# Antibody variants against an HMA domain-containing protein

The target was an HMA domain-containing protein, with this sequence: MKKVMKIEGMSCGHCQARVEKALSEINGVTAKVNLGKKEAVIEYSSDIKDDVFVNAVTEAGYEVVSIAEKKGLFGR

Starting antibody Fv, numbered sequentially along each chain: VH: QVQLVQSGAEVKKPGASVKVSCKAFGYILKYFPFHWVRQAPGQGLEWVGWINLYTGYTNYAQKFQGRVTMTRDTSISTAYMELSRLRSDDTAVYYCARLSNGPTSPSIWGQGTMVTVSS VL: DIQMTQSPSSVSASVGDRVTIACRASESIYDRLNWYQQRPGKAPQLLIYAATSLYSGVPSRFSGSGSGTDFTLTINSLQPEDFATYYCQQGYGKPSTFGGGTKLEIK

Modelled complex:
């Protein structure tokens, strides 16, 4: 199960690592940040509310713009 | 363009409570953060806490823990800060603000609300 | 809490001067430092974010430098409208904290 989070405020590689750490500290979650796209791809294995991901990133000092389920580019 | 408009000045006695409102006008991102920052007369800026508009999650500075409550009403895009057991050193201008996180993350401050606690 | 120490607490300077304001964090905040200008009776306005990045609409005479614990705001060619108080703010730790401010007075 994957979600894509769009994030503002990531200015450097340290920001990438900090966001990845904040999300990965959630049990059953791994995350990869793409600085160029201003995105995190969140992989998770259990039913977790979006608020949990949003609050973790916000507490780390970054702004969540959106979060959505990762589907094919045309919703497939 | 987002604007933050705060409630009017308040005069309170020691021991009372005050509730300040901050209404956002314009387009608001779903997870819009409201920070509260205060400034005593002639003094510097002091962070009080923040609330996430959508989730309602709050984070308070330790100094205010137990005396401050931040709430919101998403239907009117409004955040509230309530400070209880007021004392004279709570006299300050209270700002609500969006603190910038990057080049497309605007810095937006309300006009401030003067709260005077007179003994 | 992360303490932010600004120096000097005040400075007097003339139009055209170069002014430097320092901010020191009690522990590393990496580049998570903002600089604000506050004119009398007004809300603070952002000048610099991420330690070195100029906020949109801010004159290029303002610049920020530093990382880790030691940061500097520089105003080149001081203008009359730069009379204000300047604050640094860290957004790394919880809670966010501000420096004590530097009052800039124009001679």
């Amino acid at each position: 199960m994957k979600k894509v989070m769009k994030i503002e405020g990531m200015s450097c590689g340290h920001c990438q690592a900090r966001v990845e750490k904040a999300l990965s500290e959630i049990n059953g979650v791994t995350a990869k940040v793409n600085l160029g796209k201003k995105e995190a791809v969140i992989e998770y294995s259990s039913d977790i509310k979006d608020d949990v991901f949003v609050n973790a990133v916000t507490e780390a000092g970054y702004e969540v713009v959106s979060i959505a389920e990762k589907k094919g580019l045309f919703g497939r | 363009q987002v604007q933050l408009v705060q409630s009017g000045a308040e005069v309170k006695k020691p021991g009372a409570s005050v509730k300040v409102s901050c209404k956002a006008f314009g387009y608001i991102l779903k997870y819009f953060p409201f920070h509260w920052v205060r400034q005593a007369p002639g003094q510097g800026l002091e962070w009080v806490g923040w609330i996430n508009l959508y989730t309602g999650y709050t984070n308070y500075a330790q100094k205010f823990q137990g005396r401050v409550t931040m709430t919101r009403d998403t239907s009117i895009s409004t955040a509230y800060m309530e400070l209880s057991r007021l004392r004279s050193d709570d006299t300050a201008v209270y700002y609500c603000a969006r603190l910038s996180n990057g080049p497309t993350s605007p810095s937006i401050w309300g006009q401030g609300t003067m709260v005077t606690v007179s003994s | 809490d992360i303490q932010m120490t600004q120096s000097p607490s005040s400075v007097s300077a003339s139009v055209g001067d170069r002014v430097t304001i320092a901010c020191r964090a009690s522990e590393s905040i990496y580049d998570r430092l903002n600089w604000y200008q506050q004119r009398p009776g007004k809300a603070p306005q952002l000048l610099i974010y991420a330690a070195t990045s100029l906020y949109s609409g801010v004159p290029s005479r303002f610049s920020g430098s530093g990382s880790g614990t030691d940061f500097t705001l520089t105003i080149n060619s001081l203008q009359p409208e730069d009379f204000a108080t300047y604050y640094c703010q860290q957004g790394y730790g919880k809670p966010s904290t501000f420096g004590g401010g530097t009052k800039l007075e124009i001679k």

All structures and outcomes here are computed predictions, not measurements, and real binding may differ.

## Around the target's helices

The first variant carried heavy-chain Asn59Met in CDR-H2, where the asparagine only grazed target Glu59. It was predicted to bind about as tightly as its parent, the best design so far, and was set aside. Methionine also just grazed Glu59, although heavy-chain Thr55 now rested against target Asn55. Position 59 probably lay too far out for its polarity to matter.

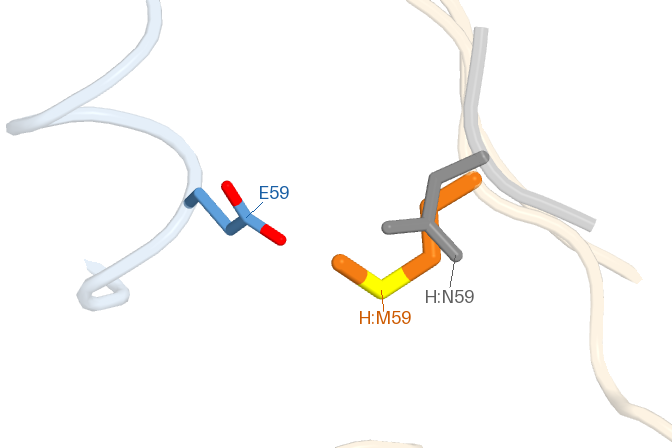
Heavy-chain Asn59Met is shown with target Glu59, the old side chain in gray, the new one in orange and the target in blue. In every panel, a dashed line is a polar contact in that particular model; the text goes by what most predictions agree on, which may be fewer bonds.

Light-chain Tyr92Phe removed the hydroxyl from a CDR-L3 tyrosine that lay against target Arg18 and hydrogen-bonded to it through the backbone. Predicted binding hardly moved, and the parent stayed. Phenylalanine kept both interactions, suggesting that neither needed the hydroxyl.

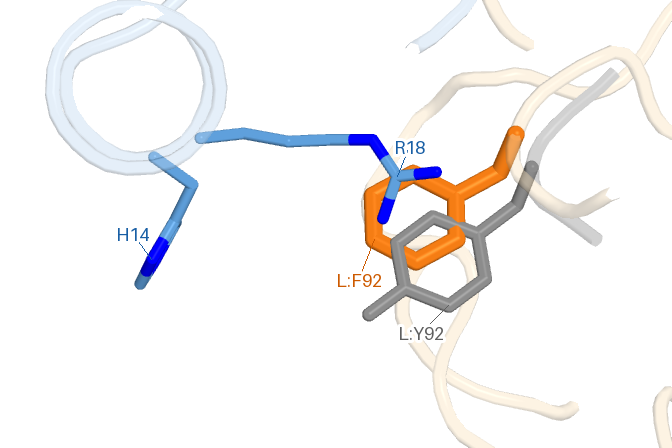
Light-chain Tyr92Phe is shown with target His14 and Arg18.

## The CDR-H3 backbone

Heavy-chain Gly102Pro replaced a glycine that had no lasting contact with the target. The variant was predicted to bind much like the parent and was not kept. Proline made no lasting contact either. It restricts the backbone far more than glycine does, so the loop seemed to tolerate stiffening without profiting from it.

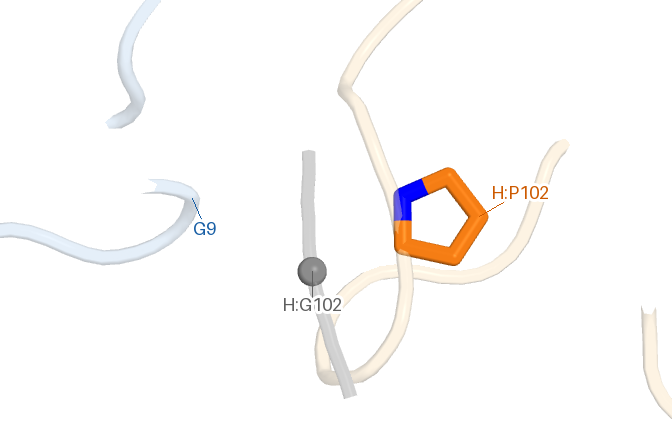
Heavy-chain Gly102Pro is shown with target Gly9.

## CDR-H2 along target Asp51 to Glu59

Heavy-chain Thr55His changed a threonine that touched target Asp51 and hydrogen-bonded to target Asn55. Expected binding was about the same, so threonine stayed. Histidine lay against target Asp51 and Val54 without the hydrogen bond, and the ring's broader contact may have offset that loss.

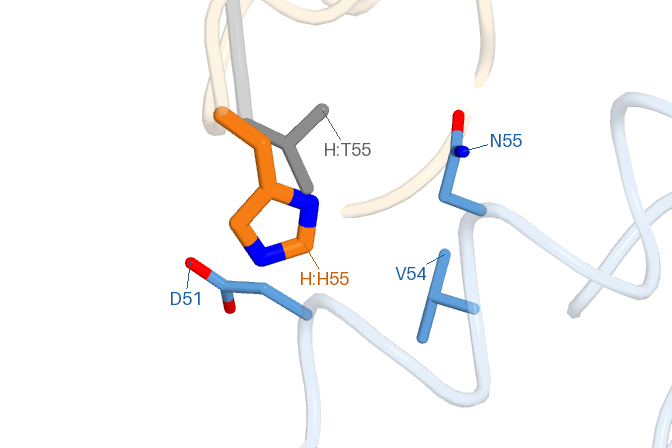
Heavy-chain Thr55His is shown with target Asp51, Val54 and Asn55.

Heavy-chain Tyr57His put a smaller ring in place of one that leaned on target Asn55. The two designs were predicted to bind similarly, and the parent was retained. Histidine still touched Asn55 and also met target Glu59, forming a hydrogen bond. Such bonds compete with water, which may be why this one brought no clear gain.

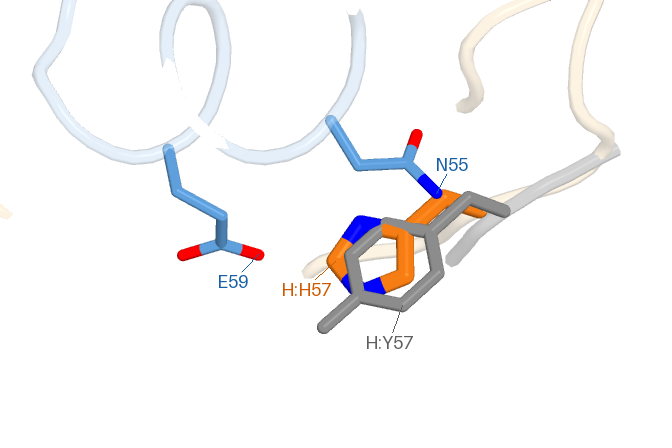
Heavy-chain Tyr57His is shown with target Asn55 and Glu59.

With heavy-chain Tyr57Met, the ring beside target Asn55 gave way to a flexible, nonpolar chain. Predicted binding held level, and the change was dropped. Methionine preserved the contact, heavy-chain Thr55 settled against Asn55, and heavy-chain Tyr54 touched and hydrogen-bonded to target Asp51. An aromatic ring was apparently unnecessary at position 57.

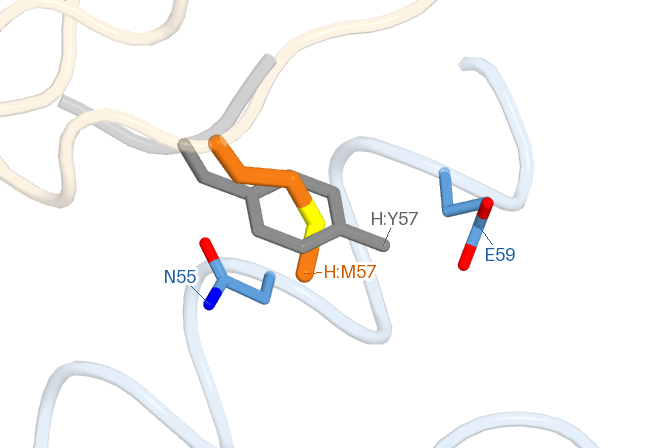
Heavy-chain Tyr57Met is shown with target Asn55 and Glu59.

Heavy-chain Tyr54Asn shortened a residue that merely brushed target Asp51 in the parent. This made little difference to predicted binding, so tyrosine remained. Asparagine had no consistent target contact, but there had probably been little to lose.

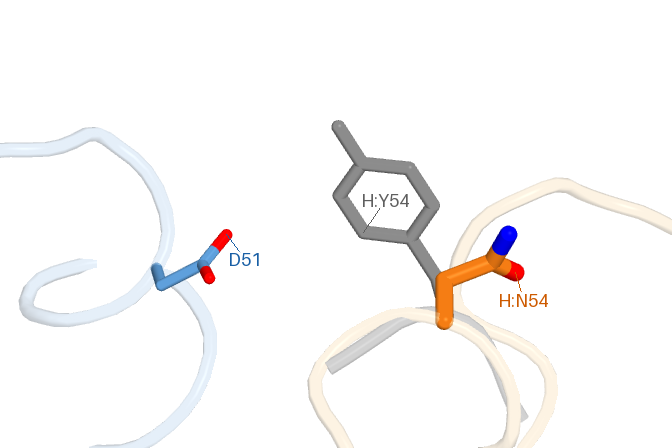
Heavy-chain Tyr54Asn is shown with target Asp51.

Heavy-chain Tyr57Ser removed most of the side chain lying against target Asn55. The variant was predicted to bind about as well as the parent, which stayed. Serine hydrogen-bonded to target Glu59 instead, while heavy-chain Tyr54 met target Asp51 and Val54, and heavy-chain Thr55 leaned on Asn55. These neighbours may have compensated, and position 57 appeared indifferent to quite varied chemistry.

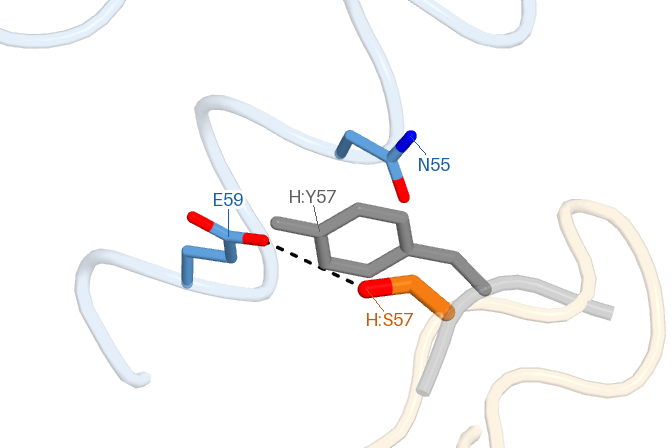
Heavy-chain Tyr57Ser is shown with target Asn55 and Glu59.

## Target Thr58 and the Gly61 loop

Heavy-chain Pro33Val altered a CDR-H1 proline with no stable target contact. This variant was predicted to bind more tightly and became the parent. Valine only skimmed target Thr58, but heavy-chain Thr55 gained contact with target Asn55, and heavy-chain Asn101 hydrogen-bonded to the backbone of target Gly61. The benefit may have been indirect, with the loops settling differently once proline's backbone constraint was lifted.

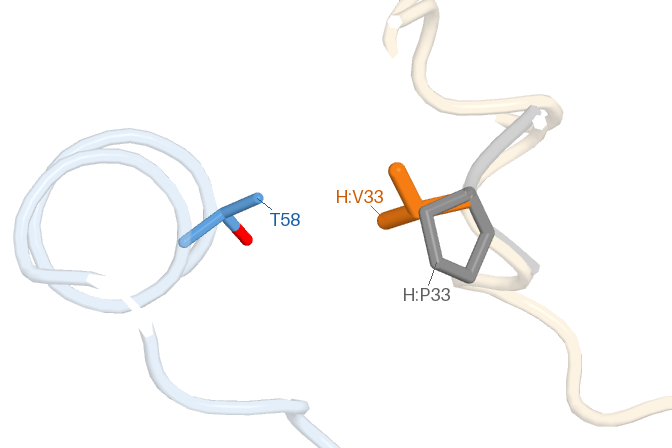
Heavy-chain Pro33Val is shown with target Thr58.

Light-chain Arg32Tyr replaced a CDR-L1 arginine that hydrogen-bonded to the backbones of target Gly9 and Gly61 and lay against target Tyr62. The resulting antibody was predicted to bind more weakly, so arginine stayed. Tyrosine touched target Cys15 and Tyr62 and hydrogen-bonded to the latter, but the bonds to the glycines vanished, including that from heavy-chain Asn101. Arginine's branched tip can donate to separate backbone carbonyls at once, and a lone hydroxyl probably could not bridge the target's loops in that way.

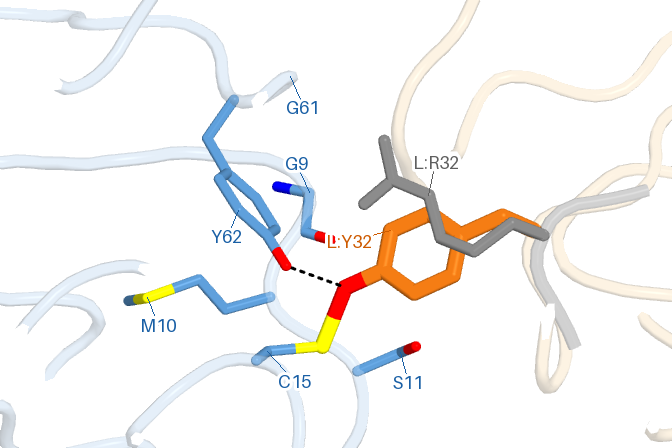
Light-chain Arg32Tyr is shown with target residues including Gly9, Cys15, Gly61 and Tyr62.

In CDR-L3, light-chain Ser96Trp enlarged a serine that made no regular contact with the target. Tighter binding was predicted, and the change was carried forward. Tryptophan rested on target Gly61, while heavy-chain Asn101 lost its hydrogen bond there. Glycine leaves the backbone open to a flat ring, and covering that surface was plausibly worth more than the lost bond.

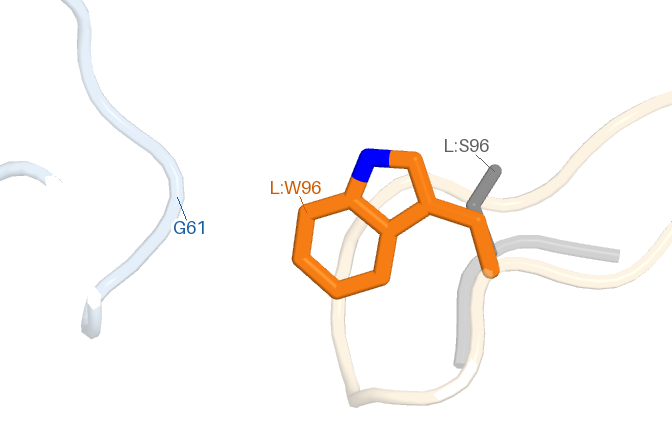
Light-chain Ser96Trp is shown with target Gly61.

## The helix faces at target Arg18 and Thr58

Light-chain Tyr92Asp introduced a negative charge where tyrosine, in this parent, touched and hydrogen-bonded to both target His14 and Arg18. Predicted binding was essentially unchanged, and tyrosine was kept. Aspartate retained the His14 contacts and the backbone bond to Arg18, and formed a salt bridge with that arginine. The backbone of heavy-chain Val33 also bonded to target Glu63. The charge pair may simply have repaid the loss of the ring's contact with Arg18.

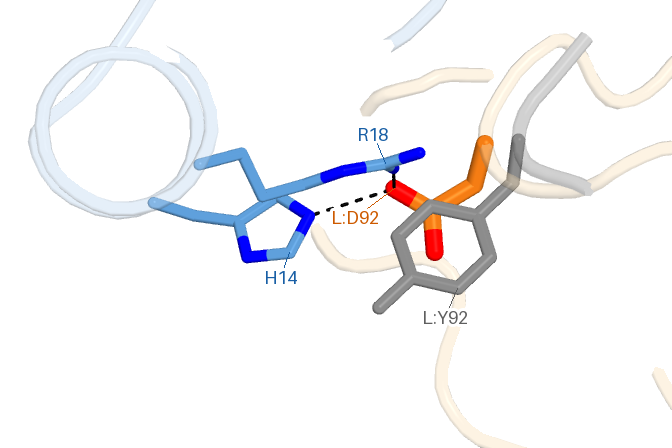
Light-chain Tyr92Asp is shown with target His14 and Arg18.

Heavy-chain Asn52Ile exchanged a CDR-H2 amide, hydrogen-bonded to target Thr58, for a nonpolar side chain of similar size. The variant was predicted to bind more tightly and took over as parent. Isoleucine nestled against Thr58, though heavy-chain Thr55 no longer leaned on target Asn55. Threonine offers a methyl group as well as a hydroxyl, and burying it beside a hydrocarbon probably paid better than the hydrogen bond had.

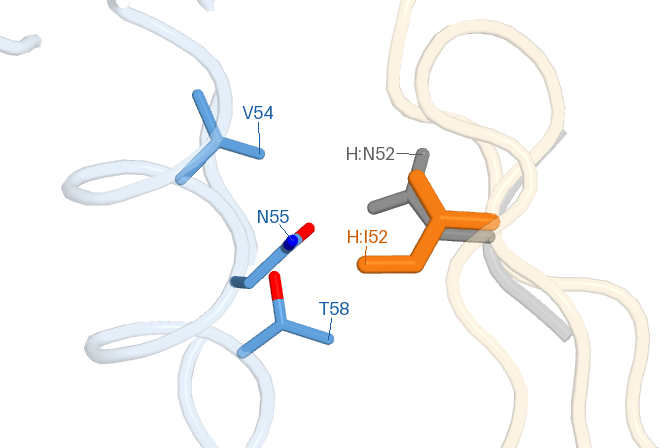
Heavy-chain Asn52Ile is shown with target Val54, Asn55 and Thr58.

## The base of CDR-H3

Heavy-chain Leu99Thr substituted a smaller, more polar residue for a leucine with no persistent target contact. Weaker binding was predicted, and leucine stayed. Threonine came just within reach of target Glu63, but heavy-chain Arg98 lost its salt bridge to that glutamate. Heavy-chain Leu29 also parted from target Val65, and heavy-chain Thr55 from target Val54. Losses across all the heavy-chain CDRs suggested that leucine supported their arrangement from within the antibody.

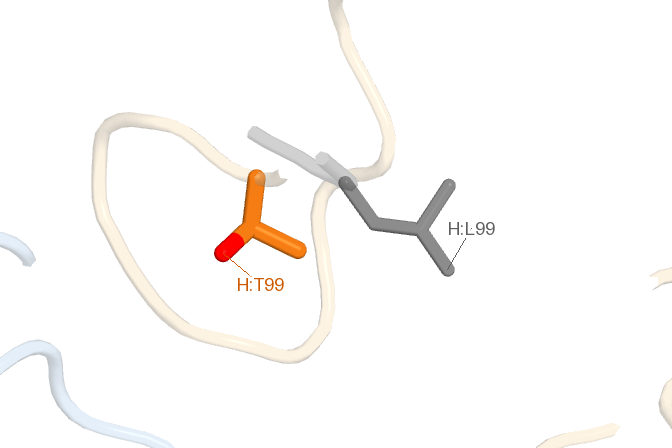
Heavy-chain Leu99Thr is shown with no target residue close enough to draw.

## CDR-L3 beside target His14 and Arg18

Light-chain Tyr92Gln replaced the tyrosine that now lay against target Arg18 and bonded to it through the backbone. The variant was predicted to bind on a par with the parent and was set aside. Glutamine kept the backbone bond and traded the ring's contact for a hydrogen bond to target His14, apparently an even exchange.

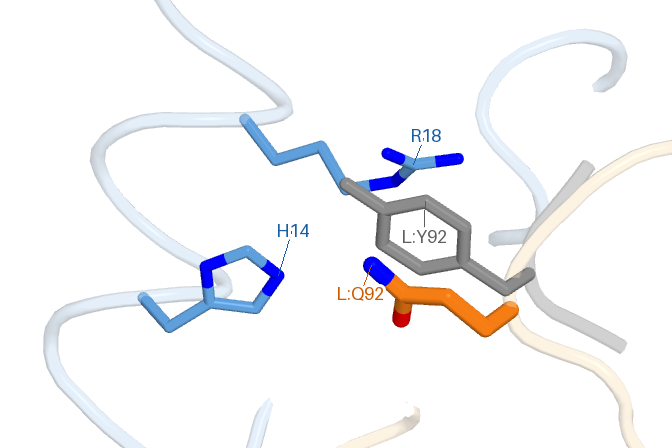
Light-chain Tyr92Gln is shown with target His14 and Arg18.

Light-chain Tyr92Asp was then made in the current parent, again removing the ring from target Arg18. Expected binding remained about the same, and the parent stood. Aspartate hydrogen-bonded to target His14 and formed a salt bridge with Arg18. Elsewhere, heavy-chain Thr55 shifted its contact from target Val54 to Asn55, and light-chain Lys94 lay less snugly against target Glu59. Every residue tried at position 92 kept the backbone bond to Arg18, which may explain the tolerance.

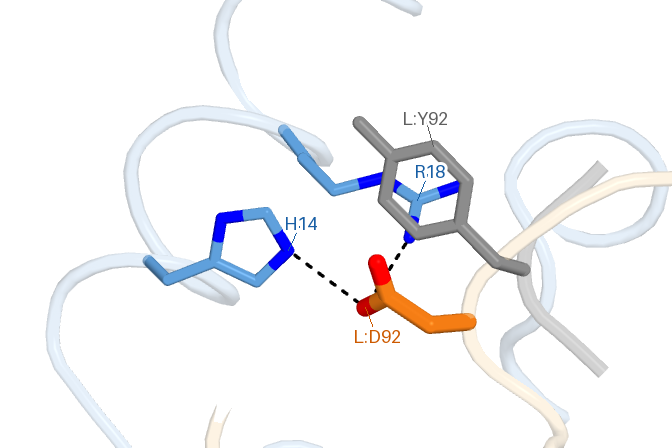
Light-chain Tyr92Asp is shown beside target His14 and Arg18.

## CDR-H3 beside target Glu8 and Glu63

Heavy-chain Arg98His changed the arginine that formed a salt bridge with target Glu63. This antibody was predicted to bind more tightly and became the parent. Histidine hydrogen-bonded to Glu63, while target Glu8 gained contact with heavy-chain Pro103 and a bond to the backbone of heavy-chain Thr104. Heavy-chain Thr55 again leaned on target Asn55. The shorter side chain may have let CDR-H3 sit closer while still giving Glu63 a partner.

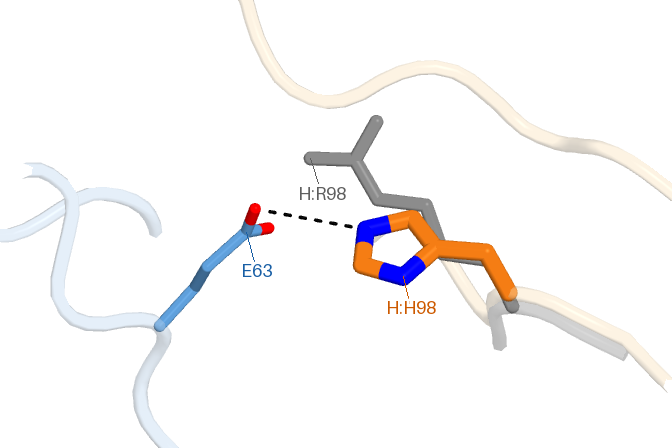
Heavy-chain Arg98His is shown with target Glu63.

Heavy-chain Ser105Lys placed a long, positive side chain where serine hydrogen-bonded to target Glu63. The variant was predicted to bind more weakly and was discarded. Lysine touched target Glu8 and Glu63 and formed a salt bridge with the latter. However, heavy-chain Pro103 came away from Glu8, and heavy-chain Ile52 and Thr55 stopped resting on target Asn55. Accommodating its bulk probably cost more than the charge pair returned.

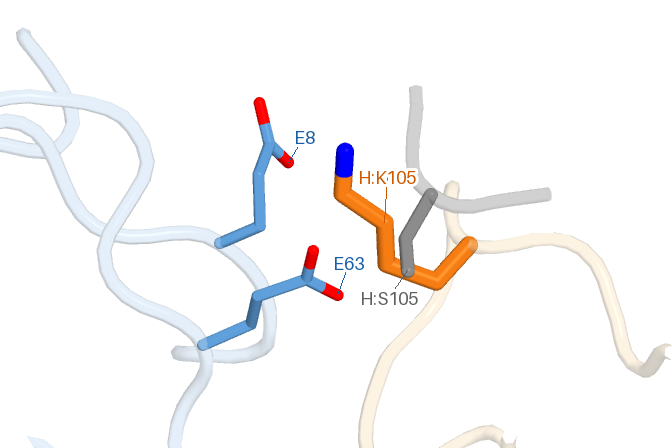
Heavy-chain Ser105Lys is shown with target Glu8 and Glu63.

## The interface as a whole

The best design combined heavy-chain Pro33Val, Asn52Ile and Arg98His with light-chain Ser96Trp, and was predicted to bind far more tightly than the starting antibody.

Its sequence: VH: QVQLVQSGAEVKKPGASVKVSCKAFGYILKYFVFHWVRQAPGQGLEWVGWIILYTGYTNYAQKFQGRVTMTRDTSISTAYMELSRLRSDDTAVYYCAHLSNGPTSPSIWGQGTMVTVSS VL: DIQMTQSPSSVSASVGDRVTIACRASESIYDRLNWYQQRPGKAPQLLIYAATSLYSGVPSRFSGSGSGTDFTLTINSLQPEDFATYYCQQGYGKPWTFGGGTKLEIK

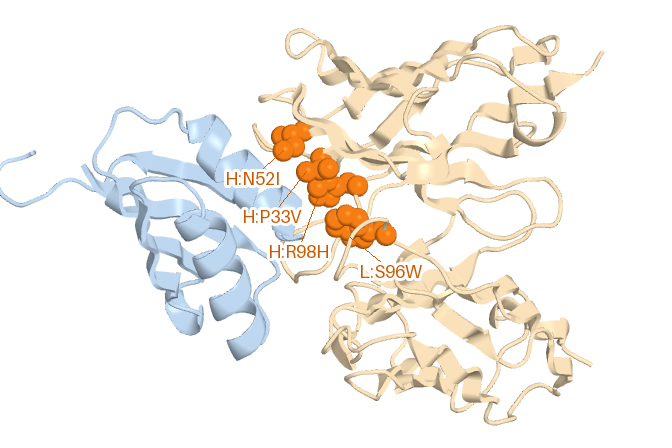
The final complex is shown with the target in pale blue, the antibody in pale orange and the side chains that differ from the start as orange spheres.

The predictions favored nonpolar cover around target Thr58 and Gly61: isoleucine at heavy-chain 52, tryptophan at light-chain 96, and valine over proline at heavy-chain 33. In the confidently modelled final interface, heavy-chain Trp50 also covered target Thr58 and Glu59, and heavy-chain Tyr31 lay on target Val54, Val64 and Ile67, though neither was varied.

Among the polar contacts, the predictions favored light-chain Arg32 for bridging the backbones of target Gly9 and Gly61. Target Glu63 was better served by compact hydrogen-bonding partners, heavy-chain His98 and Ser105, than by long, positive ones. Heavy-chain 57 and light-chain 92 accepted varied side chains with little predicted effect.

On this evidence, the moves to avoid were replacing the bridging arginine with tyrosine, crowding target Glu63 for the sake of a salt bridge, and making heavy-chain Leu99 smaller and more polar, even though it had no lasting target contact of its own.